Client: My target is the lactose/cellobiose-specific IIA subunit of a PTS system from Anaerococcus: MTDTNNNPREELTNAGLKVVAFSGDARSNFLEALDLAKKGKFEEADQYVAMANENLELASLAQKDFLENEAEGSRQGLDFLAIHAQDHYMTTLLLRDLIHNLIDIYKK

My starting minibinder is: SYDGIAVEIADIMARHIPILRGEVAHLVSLHENGGDPEDVKFVASILKGRAELYIGILDYVKNNFGSAADKQVERLKGILRREIEIDDKILS

Predicted structure:
């Protein structure tokens, strides 16, 4: 183990990048689900919602790592990427919670 | 129904707003405990932006669906405006 990764901001940055990547993938899956729902392809839309939820679970694990690093480390400043990652995560969580209501618009 | 969708979206927003309030409370704590003013202001701007997004969603619900959720929409917007006021004090 080359554990001399002795840059706490690098560890926070890595967690933030994972949150952004997985949240972005989940968002893309949700948007594809909405496009499929617009076309009336609701079974396929449900499959993309399931893929989105899998990616969002990965984002959730990365977010947990981010929060644990923040709580354990005394940080003198804020990592710009980590703050944006938190915002990406929260807005994607909101989309997850809204997705069925948005899909339902097209079923009517 | 449109009323059903409005109520459900408002209920979803009601579950997200406490999370934002917790983040704002954490920001206030950082500010009061000597956090770097530039960093604290940056976080305040992000949290204000999310509160404004939530207000936009609530306005969209009120403007485009039935009125079944109107009272809850206005209550939630009131909470969000207070969170924005907190962020604005930090940003000032």
């Amino acid at each position: 183990m080359t554990d001399t990764n002795n840059n706490p901001r690098e560890e926070l940055t890595n967690a933030g990048l994972k949150v952004v990547a997985f949240s972005g993938d989940a968002r893309s899956n949700f948007l594809e689900a909405l496009d499929l729902a617009k076309k009336g392809k609701f079974e396929e839309a449900d499959q993309y919602v399931a893929m989105a939820n899998e990616n969002l679970e990965l984002a959730s694990l990365a977010q947990k790592d981010f929060l644990e690093n923040e709580a354990e480390g005394s940080r003198q400043g804020l990592d710009f990427l980590a703050i944006h990652a938190q915002d990406h995560y929260m807005t994607t969580l909101l989309l997850r919670d809204l997705i069925h209501n948005l899909i339902d618009i097209y079923k009517k | 129904s449109y009323d059903g969708i409005a109520v459900e979206i408002a209920d979803i927003m009601a579950r997200h707003i406490p999370i934002l309030r917790g983040e704002v409370a954490h920001l206030v704590s950082l500010h009061e405990n000597g956090g770097d003013p530039e960093d604290v202001k940056f976080v305040a701007s992000i949290l204000k932006g999310r509160a404004e997004l939530y207000i936009g969603i609530l306005d969209y619900v009120k403007n485009n669906f039935g009125s079944a959720a109107d009272k809850q929409v206005e209550r939630l917007k009131g909470i969000l405006r207070r969170e924005i006021e907190i962020d604005d004090k930090i940003l000032s």

How does it sit?

Consultant: Two binder helices lie against a helical stretch of the target. On the first, E8, I9, I12, M13, H16 and I19 follow the target from N101 to M90. On the second, F42, V43 and I46 gather around target I83, R50 pairs with target D87, and Y54 meets target L94. Every structure and binding verdict here comes from prediction, not measurement.

Client: The first candidate is I12->A, where the isoleucine rests against target D97 and L98. Does it give better affinity than the start?

Consultant: No, poorer predicted affinity, with no reliable bound pose. Alanine is probably too short to cover target L98.

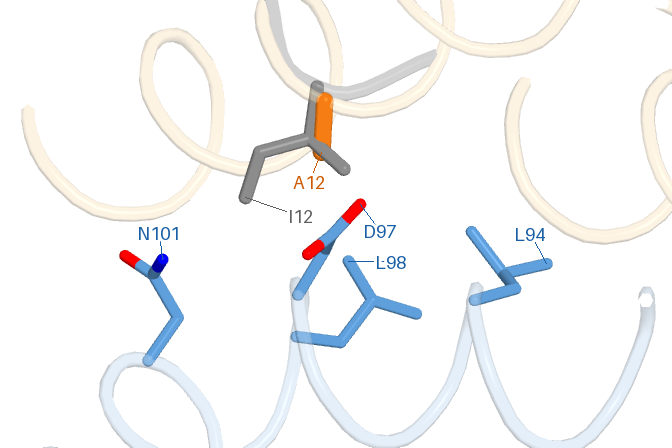
I12->A overlaid on the starting pose near target D97 and L98, with the old side chain gray, the new one orange and target residues blue. Here and below, any dashes link polar atoms that lie close in one sampled model; the discussion ignores those that don't recur across predictions.

Client: I9 touches target L98 and N101. How does binding shift, if at all, with I9->K?

Consultant: It shifts downward in the prediction, and the binder's placement becomes uncertain. Lysine likely brings a charge into a spot suited to a hydrocarbon.

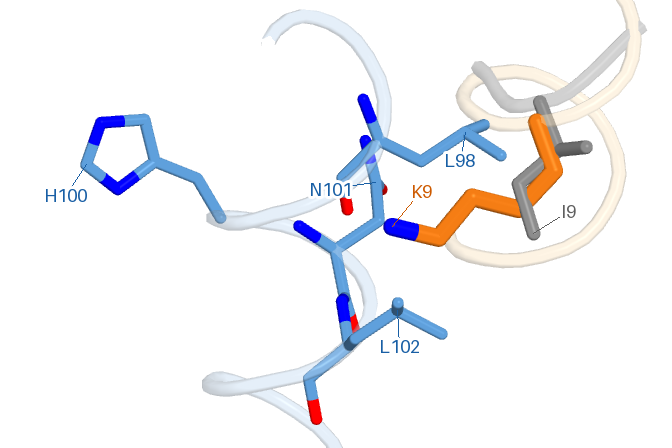
I9->K overlaid on the starting pose, beside target L98 and N101.

Client: I19 and R50 both contact target M90, and R50 forms a salt bridge with target D87. Tell me whether I19->V + R50->M affects binding.

Consultant: It seems to: predicted binding weakens, and no dependable pose emerges. Methionine cannot form that salt bridge, though the shorter valine could also contribute.

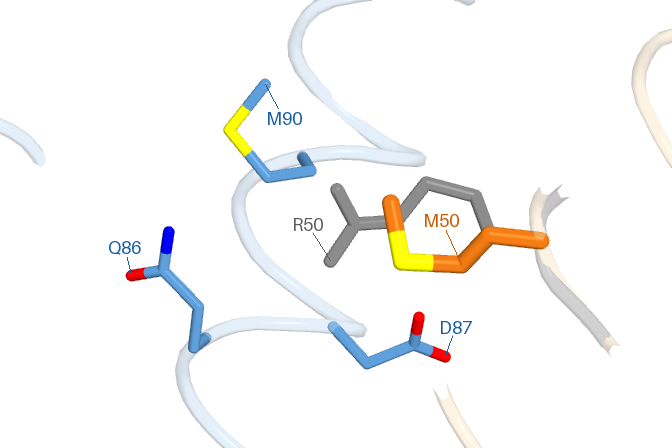
R50->M overlaid on the starting pose, near target D87 and M90.

Client: I46 lies against target I83 and D87. How would you characterise the impact of I46->N on the bound state?

Consultant: The modelled bound state is destabilised, leaving its geometry unclear. A polar amide is probably a poor partner for target I83.

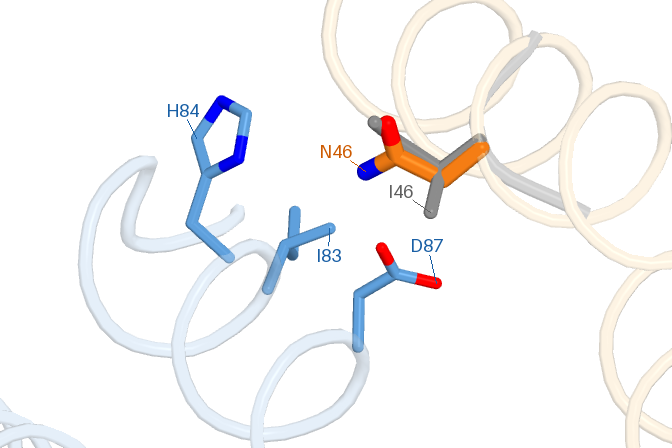
I46->N overlaid on the starting pose, by target I83 and D87.

Client: I5, on the first helix, grazes target N101, I105 and K108, while Y54 leans on target L94. Gain, loss or no change from I5->Q + Y54->W?

Consultant: A predicted loss, without a trustworthy pose. Tryptophan may crowd target L94, or glutamine may suit target I105 less well. The pair leaves that open.

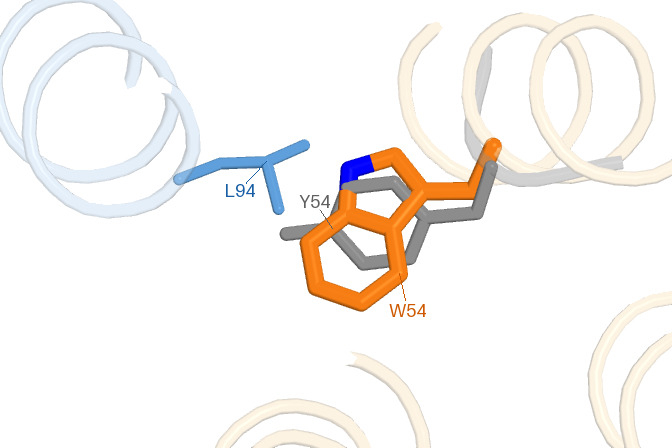
Y54->W overlaid on the starting pose, next to target L94.

Client: E23, also on the first helix, only brushes target Q86 and M90. Does E23->K + R50->E, which also replaces the partner of target D87, improve affinity?

Consultant: No, expected affinity is poorer, and the binder has no clear placement. Glutamate at 50 would plausibly repel target D87, but the lysine's effect is not separated out.

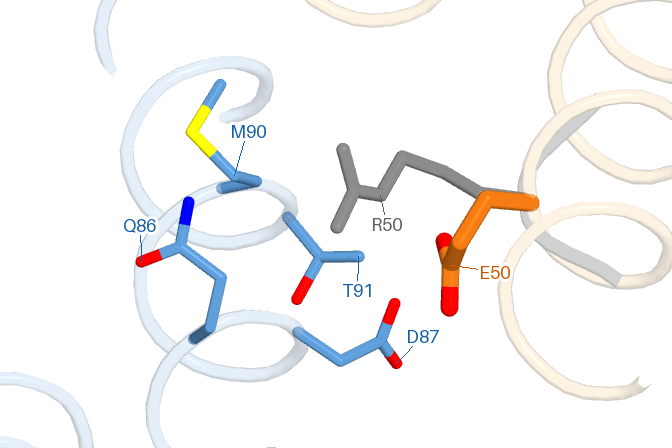
R50->E overlaid on the starting pose, near target D87 and M90.

Client: H16 sits against target L93, L94 and D97, hydrogen bonding to the last, and I12 covers target D97 and L98. Which way, if any, does I12->E + H16->Y shift binding?

Consultant: Downward, by prediction, with no pose firm enough to read. Glutamate could repel target D97, and the larger tyrosine may forfeit the hydrogen bond.

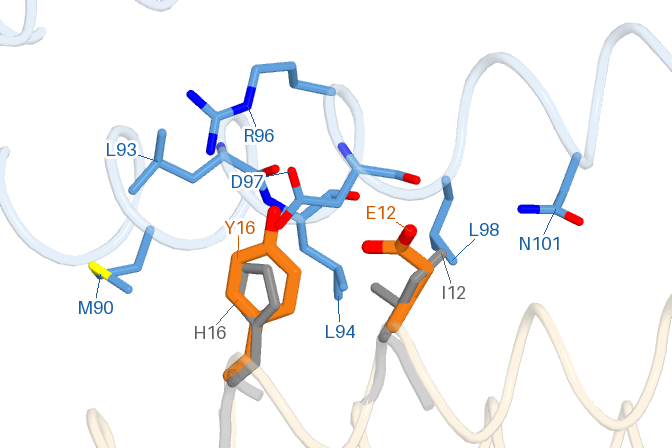
I12->E + H16->Y overlaid on the starting pose, around target L93, L94, D97 and L98.

Client: Tell me whether E23->N alone, at that light contact with target Q86 and M90, affects binding.

Consultant: It doesn't appear to in the prediction, so the start remains the working design. N23 has no consistent partner, and L30, D39 and V43 lose touch with target L78. Those contacts seem dispensable here.

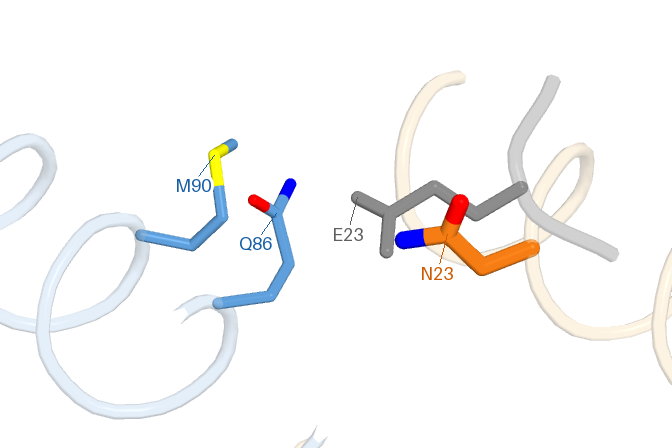
E23->N with target Q86 and M90.

Client: E8 rests on target N101. What does E8->N do to the bound state?

Consultant: The modelled bound state is greatly stabilised, and this becomes the working design. N8 keeps the contact and adds a hydrogen bond to target N101, while I5 settles onto target D104 and I105. The shorter, neutral amide can both donate and accept hydrogen bonds, and probably lets this end of the helix seat more closely.

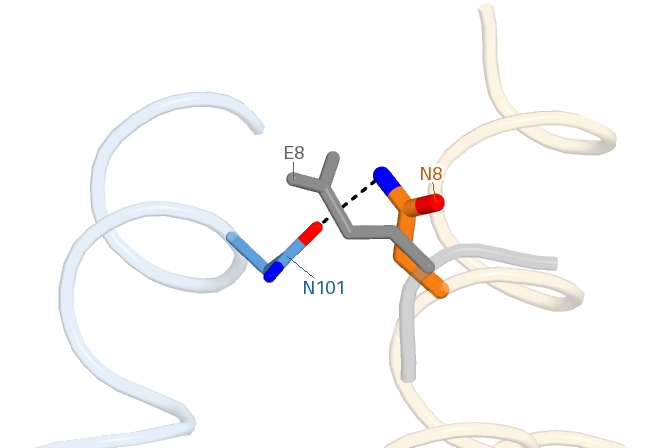
E8->N with target N101.

Client: With I5 now on target D104 and I105, and E23 still skimming target Q86 and M90, is I5->F + E23->D a gain, a loss or no change?

Consultant: A large predicted loss, with no convincing pose. The ring may be too bulky at position 5, although aspartate could share the blame.

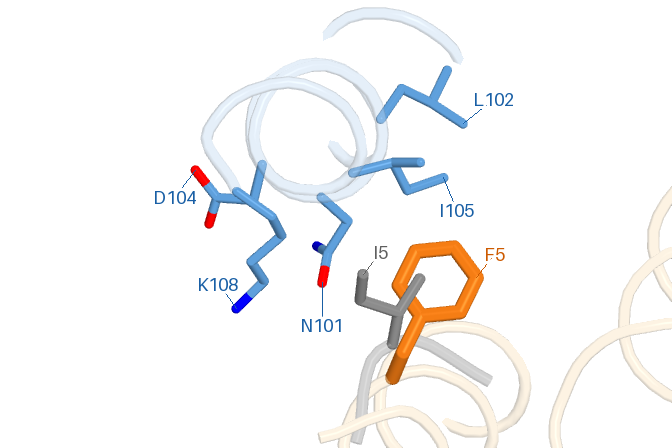
I5->F among target N101, D104 and I105.

Client: F42 contacts target F80. Does F42->L give better affinity than the working design has?

Consultant: No, about equal predicted affinity, so F42 stays. Leucine still meets target F80, though D39 no longer does. A nonaromatic hydrophobic side chain seems sufficient.

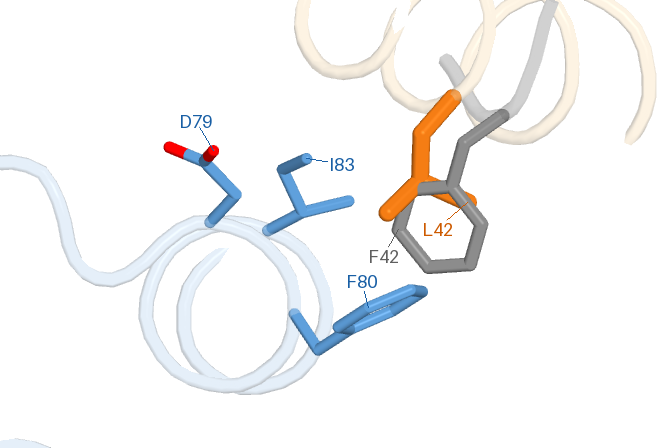
F42->L with target D79, F80 and I83.

Client: How does binding shift, if at all, when I5->N replaces the isoleucine against target D104 and I105?

Consultant: It shifts downward in the prediction. N5 makes only glancing contact with those two and target N101, suggesting that nonpolar packing on target I105 matters.

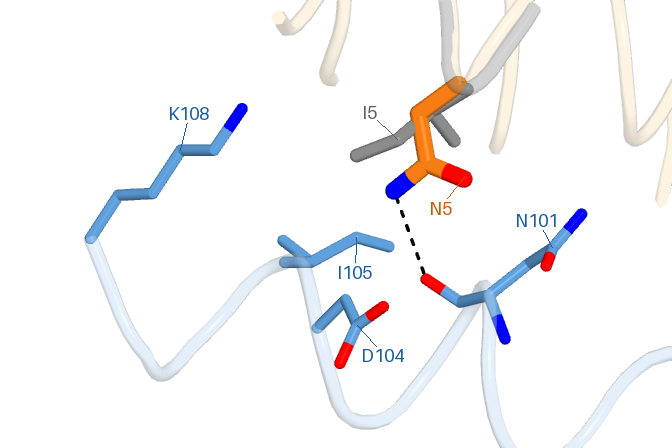
I5->N with target N101, D104 and I105.

Client: Tell me whether F42->Y + R50->D affects binding, given that F42 meets target F80 and R50 meets target D87 and M90.

Consultant: It seems to: computed binding weakens. Y42 merely grazes target H84, and D50 puts a negative charge near target D87. E23 hydrogen bonds to that aspartate's backbone but brings another like charge close. I5 also loses target D104, and L30 and D39 lose target L78. Repulsion is a likely cause, though tyrosine may contribute.

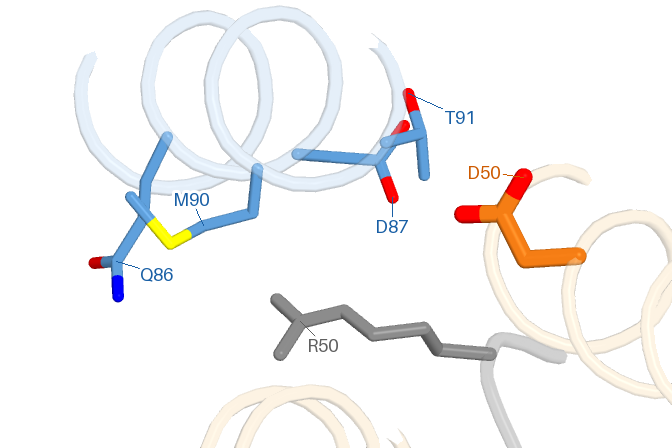
R50->D with target D87 and M90.

Client: I19 lies on target M90. How would you characterise the impact of I19->Y?

Consultant: The modelled bound state is essentially unaltered, so I19 stays. Tyrosine also rests on target M90, suggesting room for a ring but little reward.

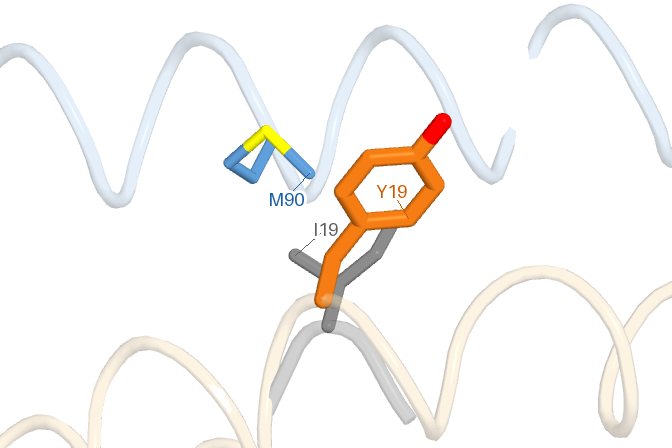
I19->Y with target M90.

Client: H16 touches target L93 and L94 and hydrogen bonds to target D97, while R50 bridges to target D87. Gain, loss or no change from H16->M + R50->N?

Consultant: A large predicted loss, and the pose is unresolved. Giving up both polar anchors probably explains it, but their shares are unknown.

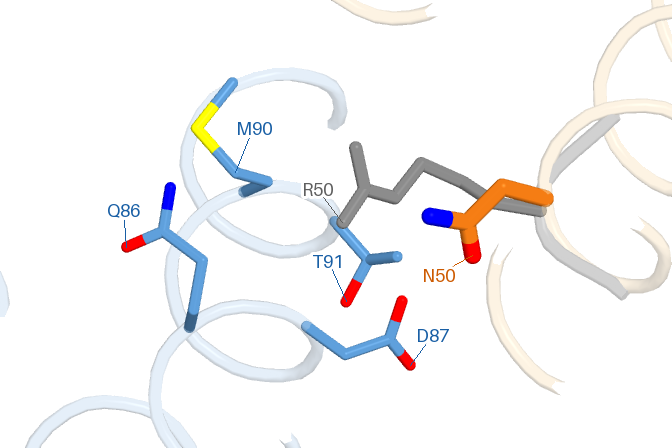
R50->N overlaid on the working design's pose, near target D87 and M90.

Client: V43 touches target L78 and I83. Does V43->H give better affinity?

Consultant: Yes, better predicted affinity, and it joins N8 in the working design. H43 keeps only the contact with target I83, so the contacts don't explain the gain.

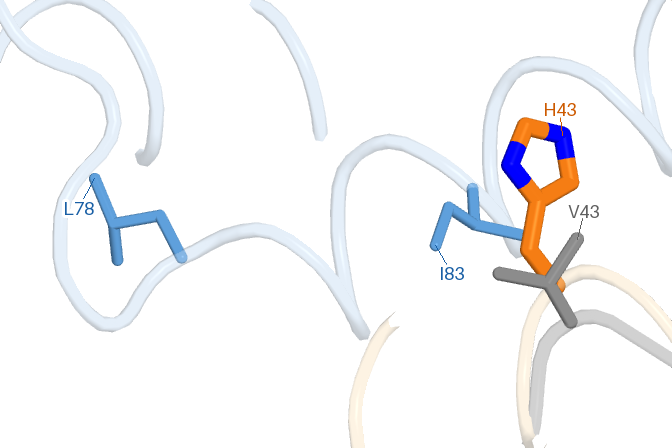
V43->H with target L78 and I83.

Client: E23 still lies just within reach of target Q86 and M90. Does binding shift with E23->L?

Consultant: It shifts sharply downward in the prediction. L23 only brushes target Q86, which hardly accounts for so large a drop. Since asparagine is tolerated in the starting design, this position may prefer a polar residue.

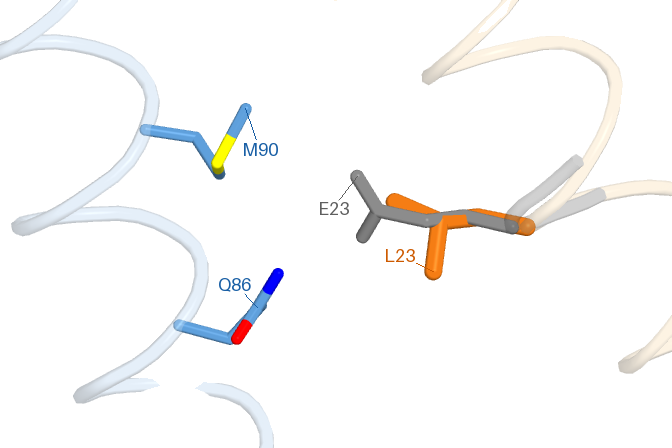
E23->L with target Q86 and M90.

Client: I46 contacts target I83 and D87, and F65, in a binder loop, contacts target I105. Tell me whether I46->V + F65->L affects binding.

Consultant: It seems to: predicted binding improves, and both mutations are kept. Each retains its partners, while Y2 and Y60 gain contact with target I105, and I5 with target N101. Smaller hydrophobic side chains may allow closer seating, but neither mutation can be credited alone.

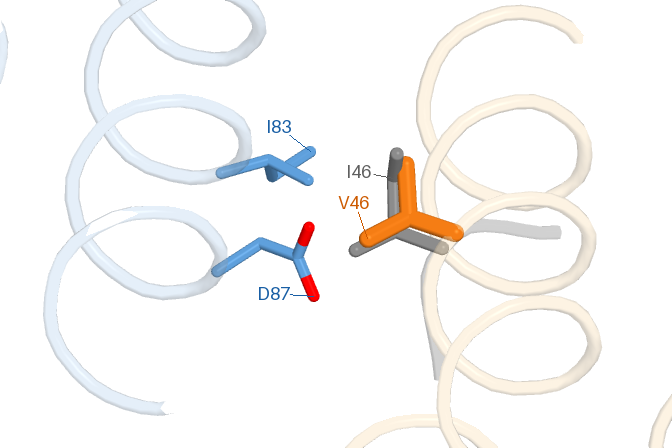
I46->V with target I83 and D87.

Client: Which design ranks best overall?

Consultant: The one carrying E8->N + V43->H + I46->V + F65->L, predicted to bind far better than the start, with a confidently modelled interface: SYDGIAVNIADIMARHIPILRGEVAHLVSLHENGGDPEDVKFHASVLKGRAELYIGILDYVKNNLGSAADKQVERLKGILRREIEIDDKILS

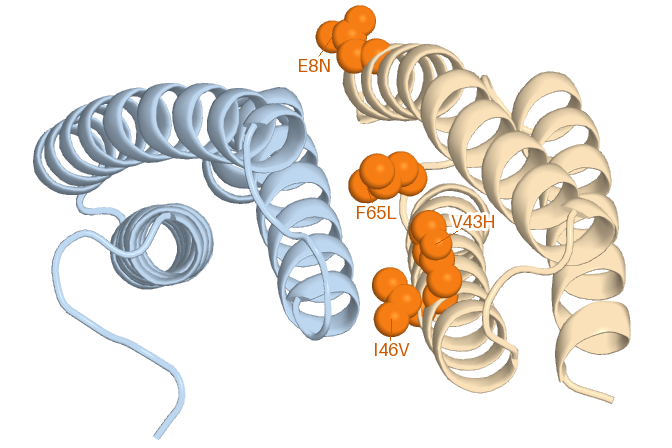
The whole final complex, with the target pale blue, the binder pale orange and side chains that differ from the start as orange spheres.

Client: What does this target want from a binder?

Consultant: The predictions favor a hydrophobic strip with a few polar anchors. In the strip, I5 covers target I105, I9 and I12 cover target L98, M13 and Y54 cover target L94, and positions 42 and 46 cover target I83. The anchors are N8 to target N101, the clearest single gain, H16 to target D97 and R50 to target D87, though evidence for the last two comes from paired mutations. Histidine is favored at 43, as is valine at 46 together with leucine at 65. Tyrosine at 19 and leucine at 42 are tolerated.

They disfavor shrinking I12 to alanine, putting lysine at 9 or asparagine at 5 or 46, and placing leucine at 23. Every candidate that replaces R50 ranks lower, so the safer choice is to keep that arginine and avoid acidic side chains facing target D87 or D97.